Designing an antibody against a Deinococcus head-tail adaptor protein

The target, a head-tail adaptor protein from Deinococcus, has this sequence: MTSVATVIDLVPGAVGVLGEPTAPSWAPREGTLPCASFPISRQGLERAQLLKVTATREVFLNPIPLNPSTTRLNVDGTTYAVKDSREWPQVTVVLAEEVN

The starting antibody Fv has these chains: VH: EVKLHQSGAELVNPGASVKISCKAPGYSDEIYFIEWVKQRPGHGLEWIGEINNQDGETNYNEKFKDKATFTADTSSNTAYMQLSSLTSDDSAVYYCAKDSKKYWGQGTTVTVSS VL: DIELTQSPSSMYASLGERVTITCKASQDVDGFLNWFQQKPGKSPKTLIYHADKLQDGVPSRFSGSGSGQDYSLIISSLEFEDMGIYYCLQSDNDPLTFGGGTKLELK

This is the structural model for those sequences.
Amino acid sequence: MTSVATVIDLVPGAVGVLGEPTAPSWAPREGTLPCASFPISRQGLERAQLLKVTATREVFLNPIPLNPSTTRLNVDGTTYAVKDSREWPQVTVVLAEEVN
Amino acid sequence: EVKLHQSGAELVNPGASVKISCKAPGYSDEIYFIEWVKQRPGHGLEWIGEINNQDGETNYNEKFKDKATFTADTSSNTAYMQLSSLTSDDSAVYYCAKDSKKYWGQGTTVTVSS
Amino acid sequence: DIELTQSPSSMYASLGERVTITCKASQDVDGFLNWFQQKPGKSPKTLIYHADKLQDGVPSRFSGSGSGQDYSLIISSLEFEDMGIYYCLQSDNDPLTFGGGTKLELK
Repeated sequence: MTSVATVIDLVPGAVGVLGEPTAPSWAPREGTLPCASFPISRQGLERAQLLKVTATREVFLNPIPLNPSTTRLNVDGTTYAVKDSREWPQVTVVLAEEVN
Repeated sequence: EVKLHQSGAELVNPGASVKISCKAPGYSDEIYFIEWVKQRPGHGLEWIGEINNQDGETNYNEKFKDKATFTADTSSNTAYMQLSSLTSDDSAVYYCAKDSKKYWGQGTTVTVSS
Repeated sequence: DIELTQSPSSMYASLGERVTITCKASQDVDGFLNWFQQKPGKSPKTLIYHADKLQDGVPSRFSGSGSGQDYSLIISSLEFEDMGIYYCLQSDNDPLTFGGGTKLELK
């Protein structure tokens, strides 16, 4: 693994002083994780098609639970949406698309 | 329906090269793989390899790595397969197919003269 | 390489009959299996992708099923236009490999 990733979580908005809801925000976790990032493979593209999502990258991490609806990854300075996360015994495989 | 358009039939001499084109309809910024397939009577269907249209990344069947070379022109949404050092064993119909759904081209017949 | 064994290699069937063609892979292909039809002198036409998904423009009398190593193509009620050769194709593992085909003829 020759790249590093930062996990970015969608954090629910805090309740204001008067009890009103505030907007959620994206917040990076502390620290970095080793990863490997590749252009999407044929199998990765097939899986994206079946899930009806778009993806351009596959990112391999040490096993970690990620929730696509609440998680992004910054890999070597580029932020990606997590479109799918699949856990295997030794690796988590992420289908990712660049967030612009 | 999505249909791929391949270049026309080729009649060529032994030892020559031929370059087959495969144009996918639609938008030029779509990411997909083009699969290349050889069909001959008595040998069934054989996968030659694939190319990713966006980055030009190729993956060859080991059997064909010294025979076929893939390229792509992303701006025209066209993939190419060059077959080199042609012999009679290379006489076949060659197909391209797009995506996991395998939208097929019409085929290109290559005939290597004796 | 993953071998795909189709059964039967050829068959005769009557109009309106239910037809089942099978494809057995030498190892688990995790649903990465396509079915396509080819008529003489014509290009292949994909019927089913990823084991059981119907391709755009394909009649609903075609369906696919299976998982692991064992897959089936089903034509619920055979029509005259369904004559031809049917192939399976696995895309789980390189190299991609094809079944030997099943020739379907009118009885």

The site is a helical stretch of the target bearing Arg42, Gln43, Leu45, Glu46, Arg47, Gln49 and Leu50, with Ile40 and Ser41 in a loop and Pro39 and Thr56 on strands. Numbering runs sequentially along each chain. Antibody residues are marked heavy-chain or light-chain, and unmarked residues are the target's.

All structures here are predicted, and every verdict on binding is computed from them rather than measured. Each round alters the template, the best design so far.

1. True or false: heavy-chain F33Y with S100D makes little difference to predicted binding? False; it deteriorates sharply. In the template, heavy-chain Phe33 (CDR-H1) rests against Ser41, Arg42 and Leu45, while heavy-chain Ser100 (CDR-H3) touches Glu46 and hydrogen-bonds to Gln49. The variant cannot be placed reliably. An aspartate beside Glu46 may be repelled, though the two changes are not separated here.

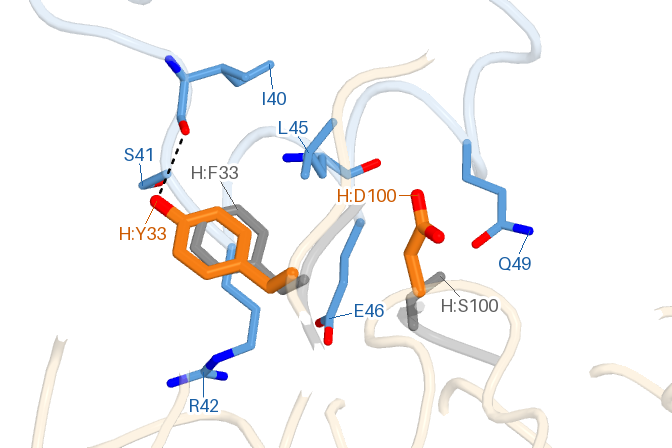
Heavy-chain F33Y and S100D near Arg42, Leu45, Glu46 and Gln49, with old side chains gray, new ones orange and target residues blue. Dashes in these pictures mark polar contacts in a single prediction; the text follows the consensus of the predictions, so the two can differ.

2. What is the predicted effect of heavy-chain D55N with light-chain N93D? Positive. Heavy-chain position 55 (CDR-H2) only grazes Pro39 before and after, and light-chain position 93 (CDR-L3) makes no lasting contact either way. One loop loses a negative charge and the other gains one, but the contacts do not explain the improvement. Both changes enter the template.

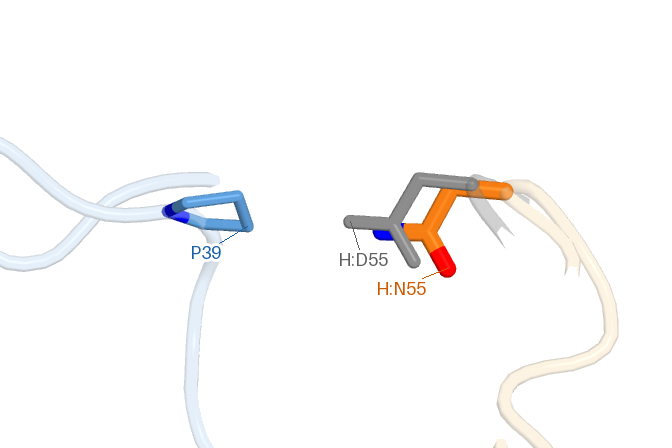
Heavy-chain D55N beside Pro39.

3. With light-chain F32Y, is modelled binding tightened or loosened? Seemingly neither. Both rings at this CDR-L1 position lie against Gln43 and Glu46, and the added hydroxyl finds no new partner. The template keeps phenylalanine.

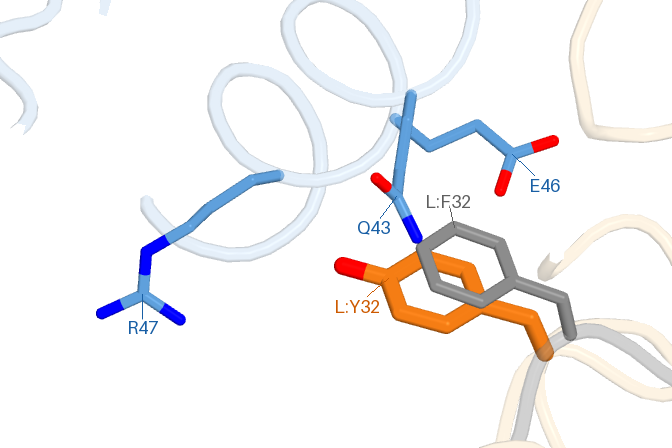
Light-chain F32Y with Gln43, Glu46 and Arg47.

4. Does heavy-chain D99R with light-chain D92E help or hurt predicted binding? It hurts badly. Heavy-chain Asp99 (CDR-H3) had skimmed Leu45 and Gln49, and light-chain Asp92 (CDR-L3) had a backbone hydrogen bond with Gln43. No dependable binding arrangement emerges. A long, positive side chain near Arg42 is a plausible cause, but either change could be responsible.

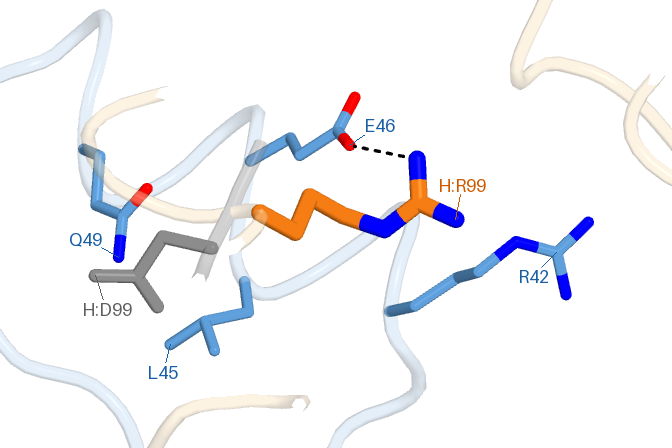
Heavy-chain D99R with Arg42, Leu45, Glu46 and Gln49.

5. Is the variant with heavy-chain I31Y and D99T plus light-chain L96G predicted to be the better binder? No, it is predicted to be far worse. Heavy-chain Ile31 (CDR-H1) had leaned on Thr56, heavy-chain Asp99 had brushed Leu45 and Gln49, and light-chain Leu96 (CDR-L3) had just reached Arg42. The variant adds a ring, removes a charge and deletes a side chain all at once, and its position is too uncertain to show which matters.

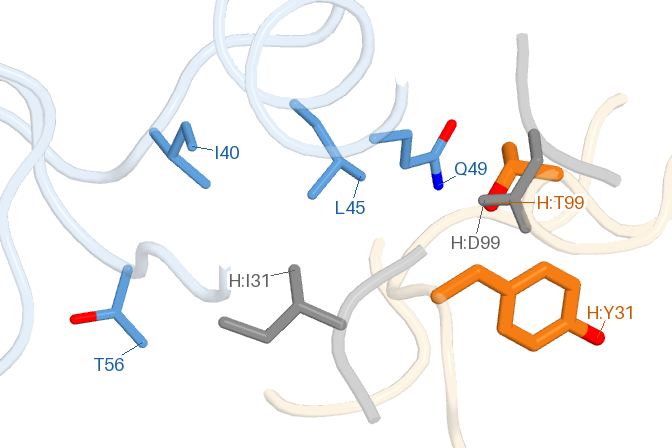
Heavy-chain I31Y and D99T, laid onto the template's pose, with Ile40, Leu45, Gln49 and Thr56.

6. What does heavy-chain Y32I with light-chain D92G and L96Y do to expected binding? It weakens it greatly. Heavy-chain Tyr32 (CDR-H1) had lightly met Leu45, while the two light-chain positions had bordered Gln43 and Arg42. The variant has no trustworthy pose. Glycine might slacken CDR-L3, or tyrosine might crowd Arg42, but neither is tested alone.

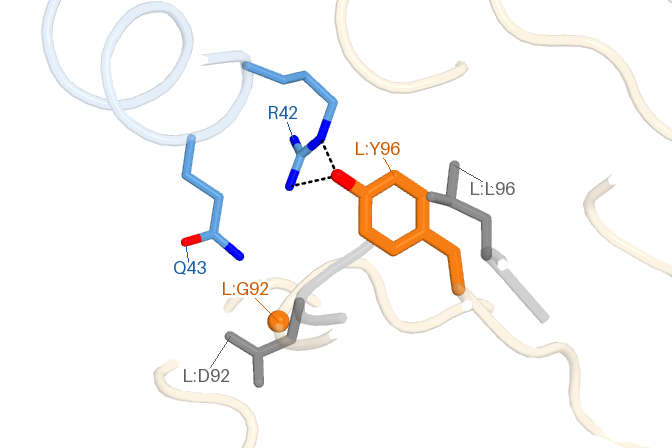
Light-chain L96Y and D92G with Arg42 and Gln43.

7. True or false: heavy-chain F33L with light-chain S91L and L96I leaves predicted binding much as it was? False; it falls steeply, and the docking becomes unreliable. All three positions adjoin Arg42, which has a backbone hydrogen bond with light-chain Ser91 (CDR-L3) in the template. Losing a flat ring and adding branched bulk may together spoil the fit around that arginine.

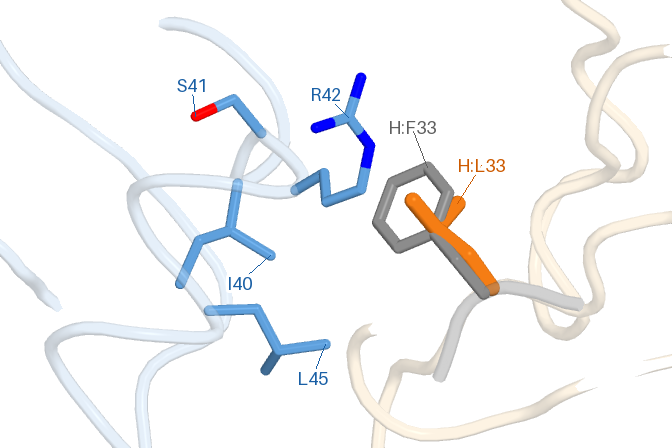
Heavy-chain F33L, laid onto the template's pose, with Ile40, Ser41, Arg42 and Leu45.

8. What is the modelled effect of heavy-chain F33Y on its own? Negative. The ring still meets Ser41, Arg42 and Leu45, and gains a hydrogen bond to the Ile40 backbone. Nearby contacts shift: heavy-chain Ile31 reaches Leu45, and Glu46 gains bonds with heavy-chain Lys102 and light-chain Ser91, while light-chain Phe32 loses Gln43 and light-chain His50 loses Glu46. These trades do not clearly explain the decline. It is milder than in round 1, suggesting that heavy-chain S100D added harm there.

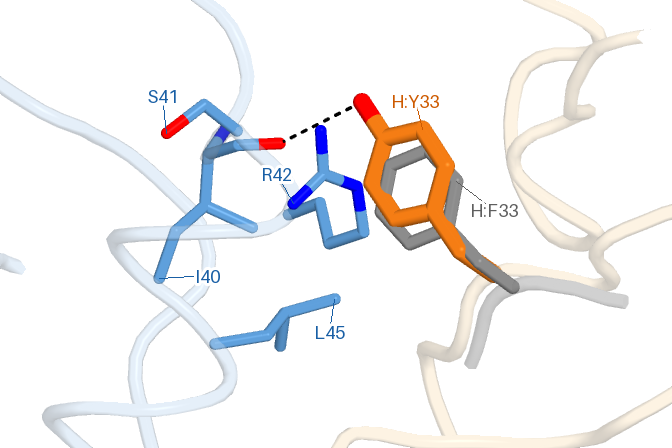
Heavy-chain F33Y with Ile40, Ser41, Arg42 and Leu45.

9. Is predicted binding tighter or looser with heavy-chain F33I? Looser, by the look of it. Isoleucine keeps the contact with Leu45 but gives up Ser41 and Arg42. Being hydrophobic is apparently not enough: phenylalanine spans all three, and it outperforms both this smaller side chain and the more polar tyrosine.

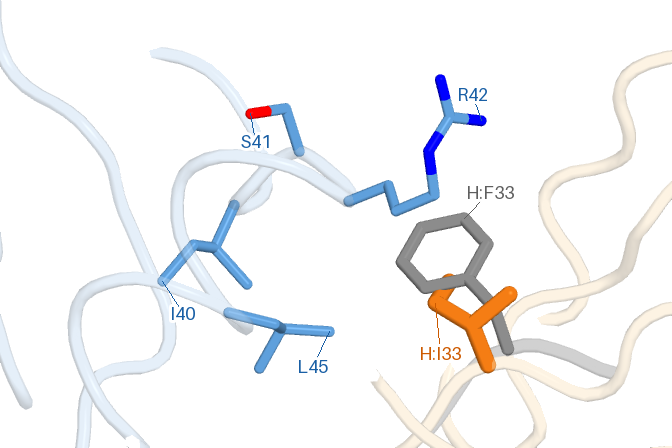
Heavy-chain F33I with Ile40, Ser41, Arg42 and Leu45.

10. Do heavy-chain D29N and S100F with light-chain L96V help or hurt computed binding? They help. Heavy-chain Phe100 gives up serine's hydrogen bond to Gln49 but spreads across Arg42, Leu45, Glu46 and Gln49, whose carbon-rich stems can suit a ring. Heavy-chain position 29 (CDR-H1) stays off the target, and light-chain position 96 still only grazes Arg42. Elsewhere, light-chain Phe32 gains Arg47, light-chain His50 loses its hydrogen bond to Glu46, and heavy-chain Lys101 comes close to the like-charged Arg42. The new ring is the likeliest contributor, though it is not isolated. All three changes join the template.

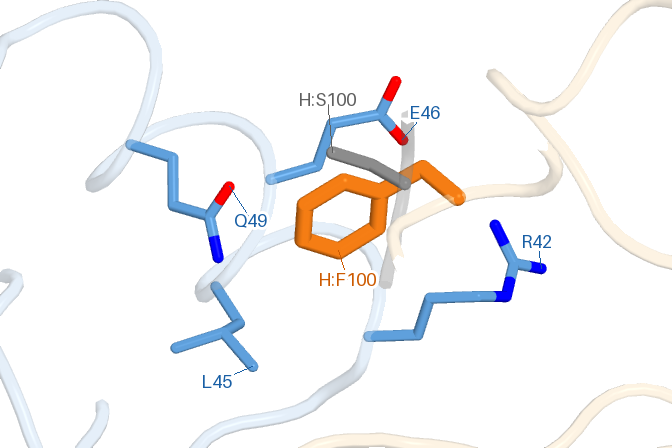
Heavy-chain S100F with Arg42, Leu45, Glu46 and Gln49.

11. Should heavy-chain E50W with light-chain F32Y and S91E be expected to bind better? No, much worse. Tryptophan at heavy-chain position 50 (CDR-H2) still touches Arg42 but forfeits the salt bridge. Light-chain Glu91 forms its own bridge to Arg42, yet replaces serine's hydrogen bonds and sets a negative charge beside Glu46. Light-chain Tyr32 keeps Glu46 but loses Arg47 and Leu50, and light-chain Asp30 loses its bridge to Arg47. Since light-chain F32Y was tolerated earlier, the altered charges seem the likelier cause.

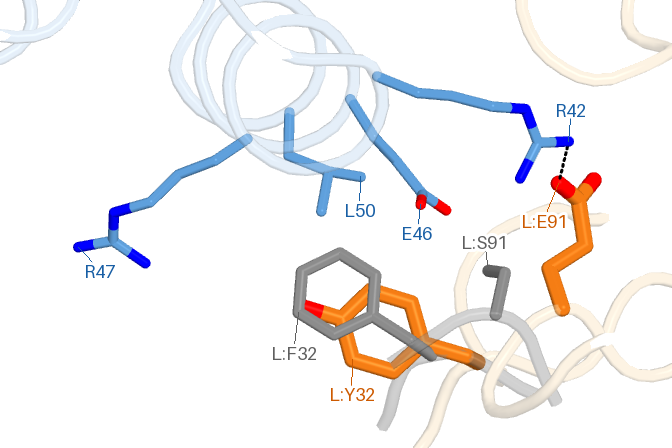
Light-chain F32Y and S91E with Arg42, Glu46, Arg47 and Leu50.

12. What does heavy-chain K102R do to predicted binding? It strengthens it. Lysine and arginine alike only skim Gln49 from CDR-H3, so the benefit may be indirect. Heavy-chain Glu35 now presses against Arg42 and heavy-chain Asp99 hydrogen-bonds to Gln49, although light-chain Ser91 loses its backbone bond with Arg42. The change is carried into the template.

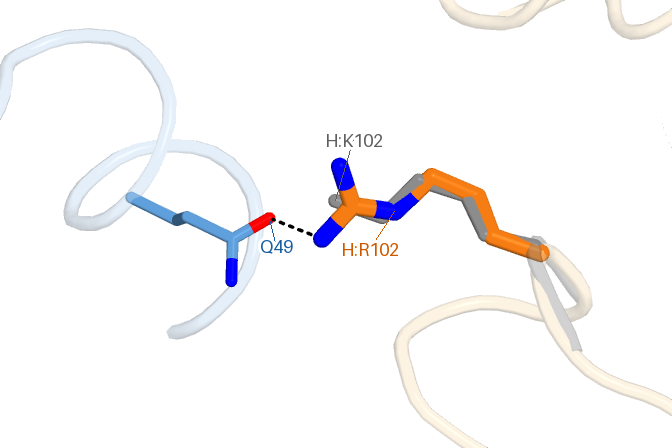
Heavy-chain K102R beside Gln49.

13. True or false: light-chain G31K with Q55M alters modelled binding very little? True. These positions, in CDR-L1 and CDR-L2, hold no stable contact with the target before or after, so the new side chains appear to have nothing to engage. Neither is kept.

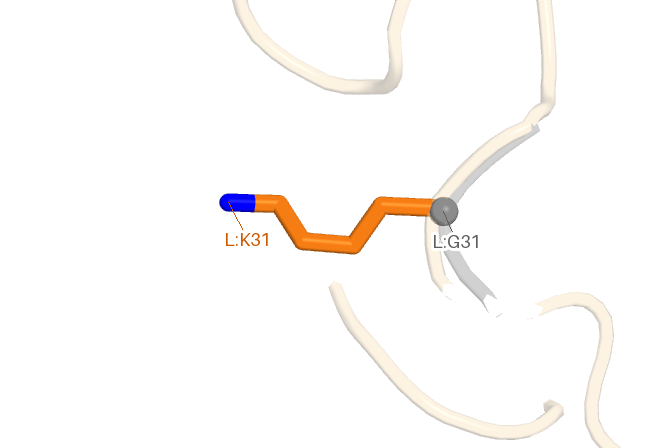
Light-chain G31K, with no target residue close enough to draw.

14. What is the expected effect of light-chain Q55M alone? Neutral. Methionine stays away from the target, as glutamine did. The hydrogen bond between heavy-chain Asp99 and Gln49 disappears at no evident cost, suggesting that it is dispensable. The template stands.

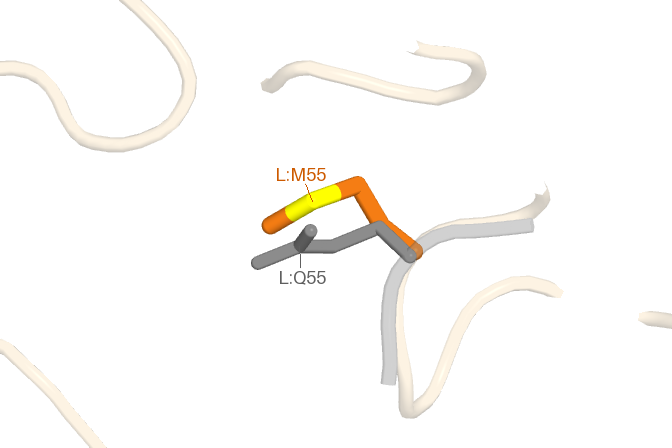
Light-chain Q55M, with no target residue within drawing range.

15. Does light-chain V96R tighten or loosen predicted binding? It loosens it drastically, and the antibody no longer settles convincingly on the target. Valine sat just at the edge of Arg42. An arginine there probably both crowds and repels it, so even a position with little contact can be restrictive.

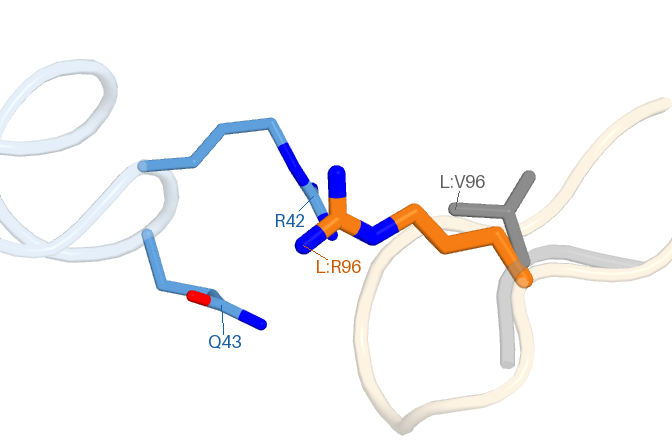
Light-chain V96R, laid onto the template's pose, with Arg42 and Gln43.

16. Does light-chain H50R with K53F hurt or help in the prediction? It hurts severely. Light-chain His50 and Lys53 (CDR-L2) both lay against Leu50, and the variant yields no credible placement. The new arginine might be repelled by Arg47, or the ring might fit poorly, but the paired changes leave this open.

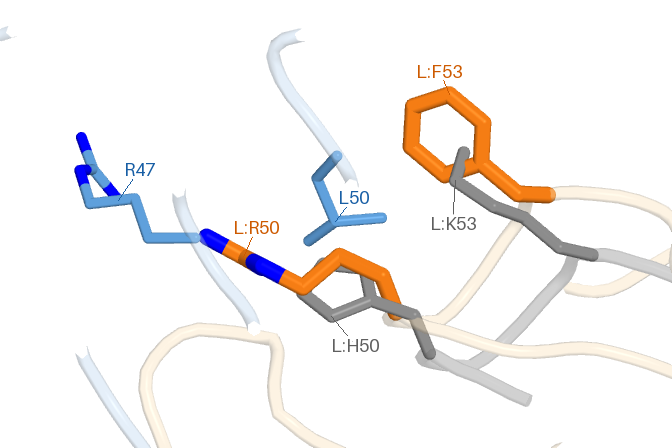
Light-chain H50R and K53F with Arg47 and Leu50.

17. Is the heavy-chain K101L variant predicted to be the better binder? No, it is comparable. Leucine removes a CDR-H3 positive charge near Arg42 but makes no lasting contact itself. Light-chain Ser91 regains bonds with Arg42 and Glu46, and light-chain Asp92 bridges to Arg47, while heavy-chain Glu35 loses its close packing with Arg42 and heavy-chain Asp99 loses Gln49. These shifts may cancel out, and lysine stays.

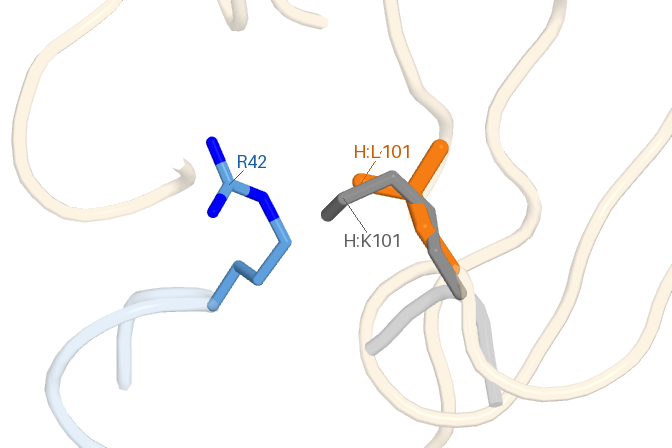
Heavy-chain K101L near Arg42.

The best design is the template from round 12, carrying heavy-chain D29N, D55N, S100F and K102R and light-chain N93D and L96V. It is predicted to bind far better than the start, with moderate confidence in the modelled interface.

Its sequence is: VH: EVKLHQSGAELVNPGASVKISCKAPGYSNEIYFIEWVKQRPGHGLEWIGEINNQNGETNYNEKFKDKATFTADTSSNTAYMQLSSLTSDDSAVYYCAKDFKRYWGQGTTVTVSS VL: DIELTQSPSSMYASLGERVTITCKASQDVDGFLNWFQQKPGKSPKTLIYHADKLQDGVPSRFSGSGSGQDYSLIISSLEFEDMGIYYCLQSDDDPVTFGGGTKLELK

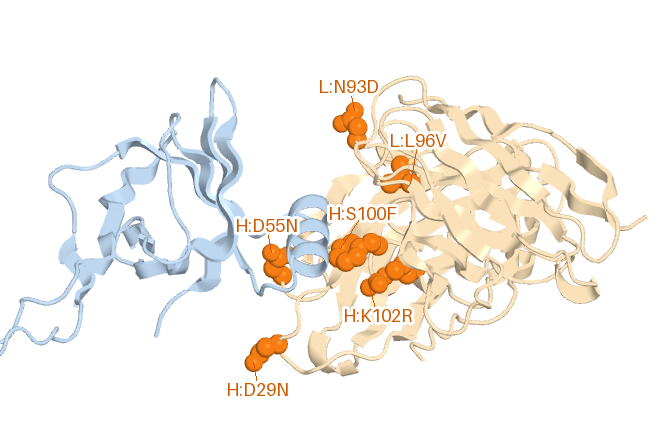
The final complex, with the target pale blue, the antibody pale orange and side chains that differ from the start as orange spheres.

The predictions favor a binder built around Arg42, with salt bridges from heavy-chain Glu35 and Glu50 and light-chain Asp94, and phenylalanines at heavy-chain positions 33 and 100 covering both Arg42 and Leu45. Further along the helix, light-chain Phe32 meets Glu46 and Leu50, light-chain Asp30 pairs with Arg47, and light-chain His50 and Lys53 lie against Leu50. Heavy-chain Ile31 supplies a nonpolar contact with Thr56. At the margins, the predictions prefer arginine to lysine at heavy-chain position 102, and valine or leucine to arginine at light-chain position 96.

They disfavor tyrosine or isoleucine at heavy-chain position 33. Less certainly, because the changes came in groups, they also argue against placing acids beside Glu46, removing the acid at heavy-chain position 50, or replacing the CDR-L2 pair that meets Leu50.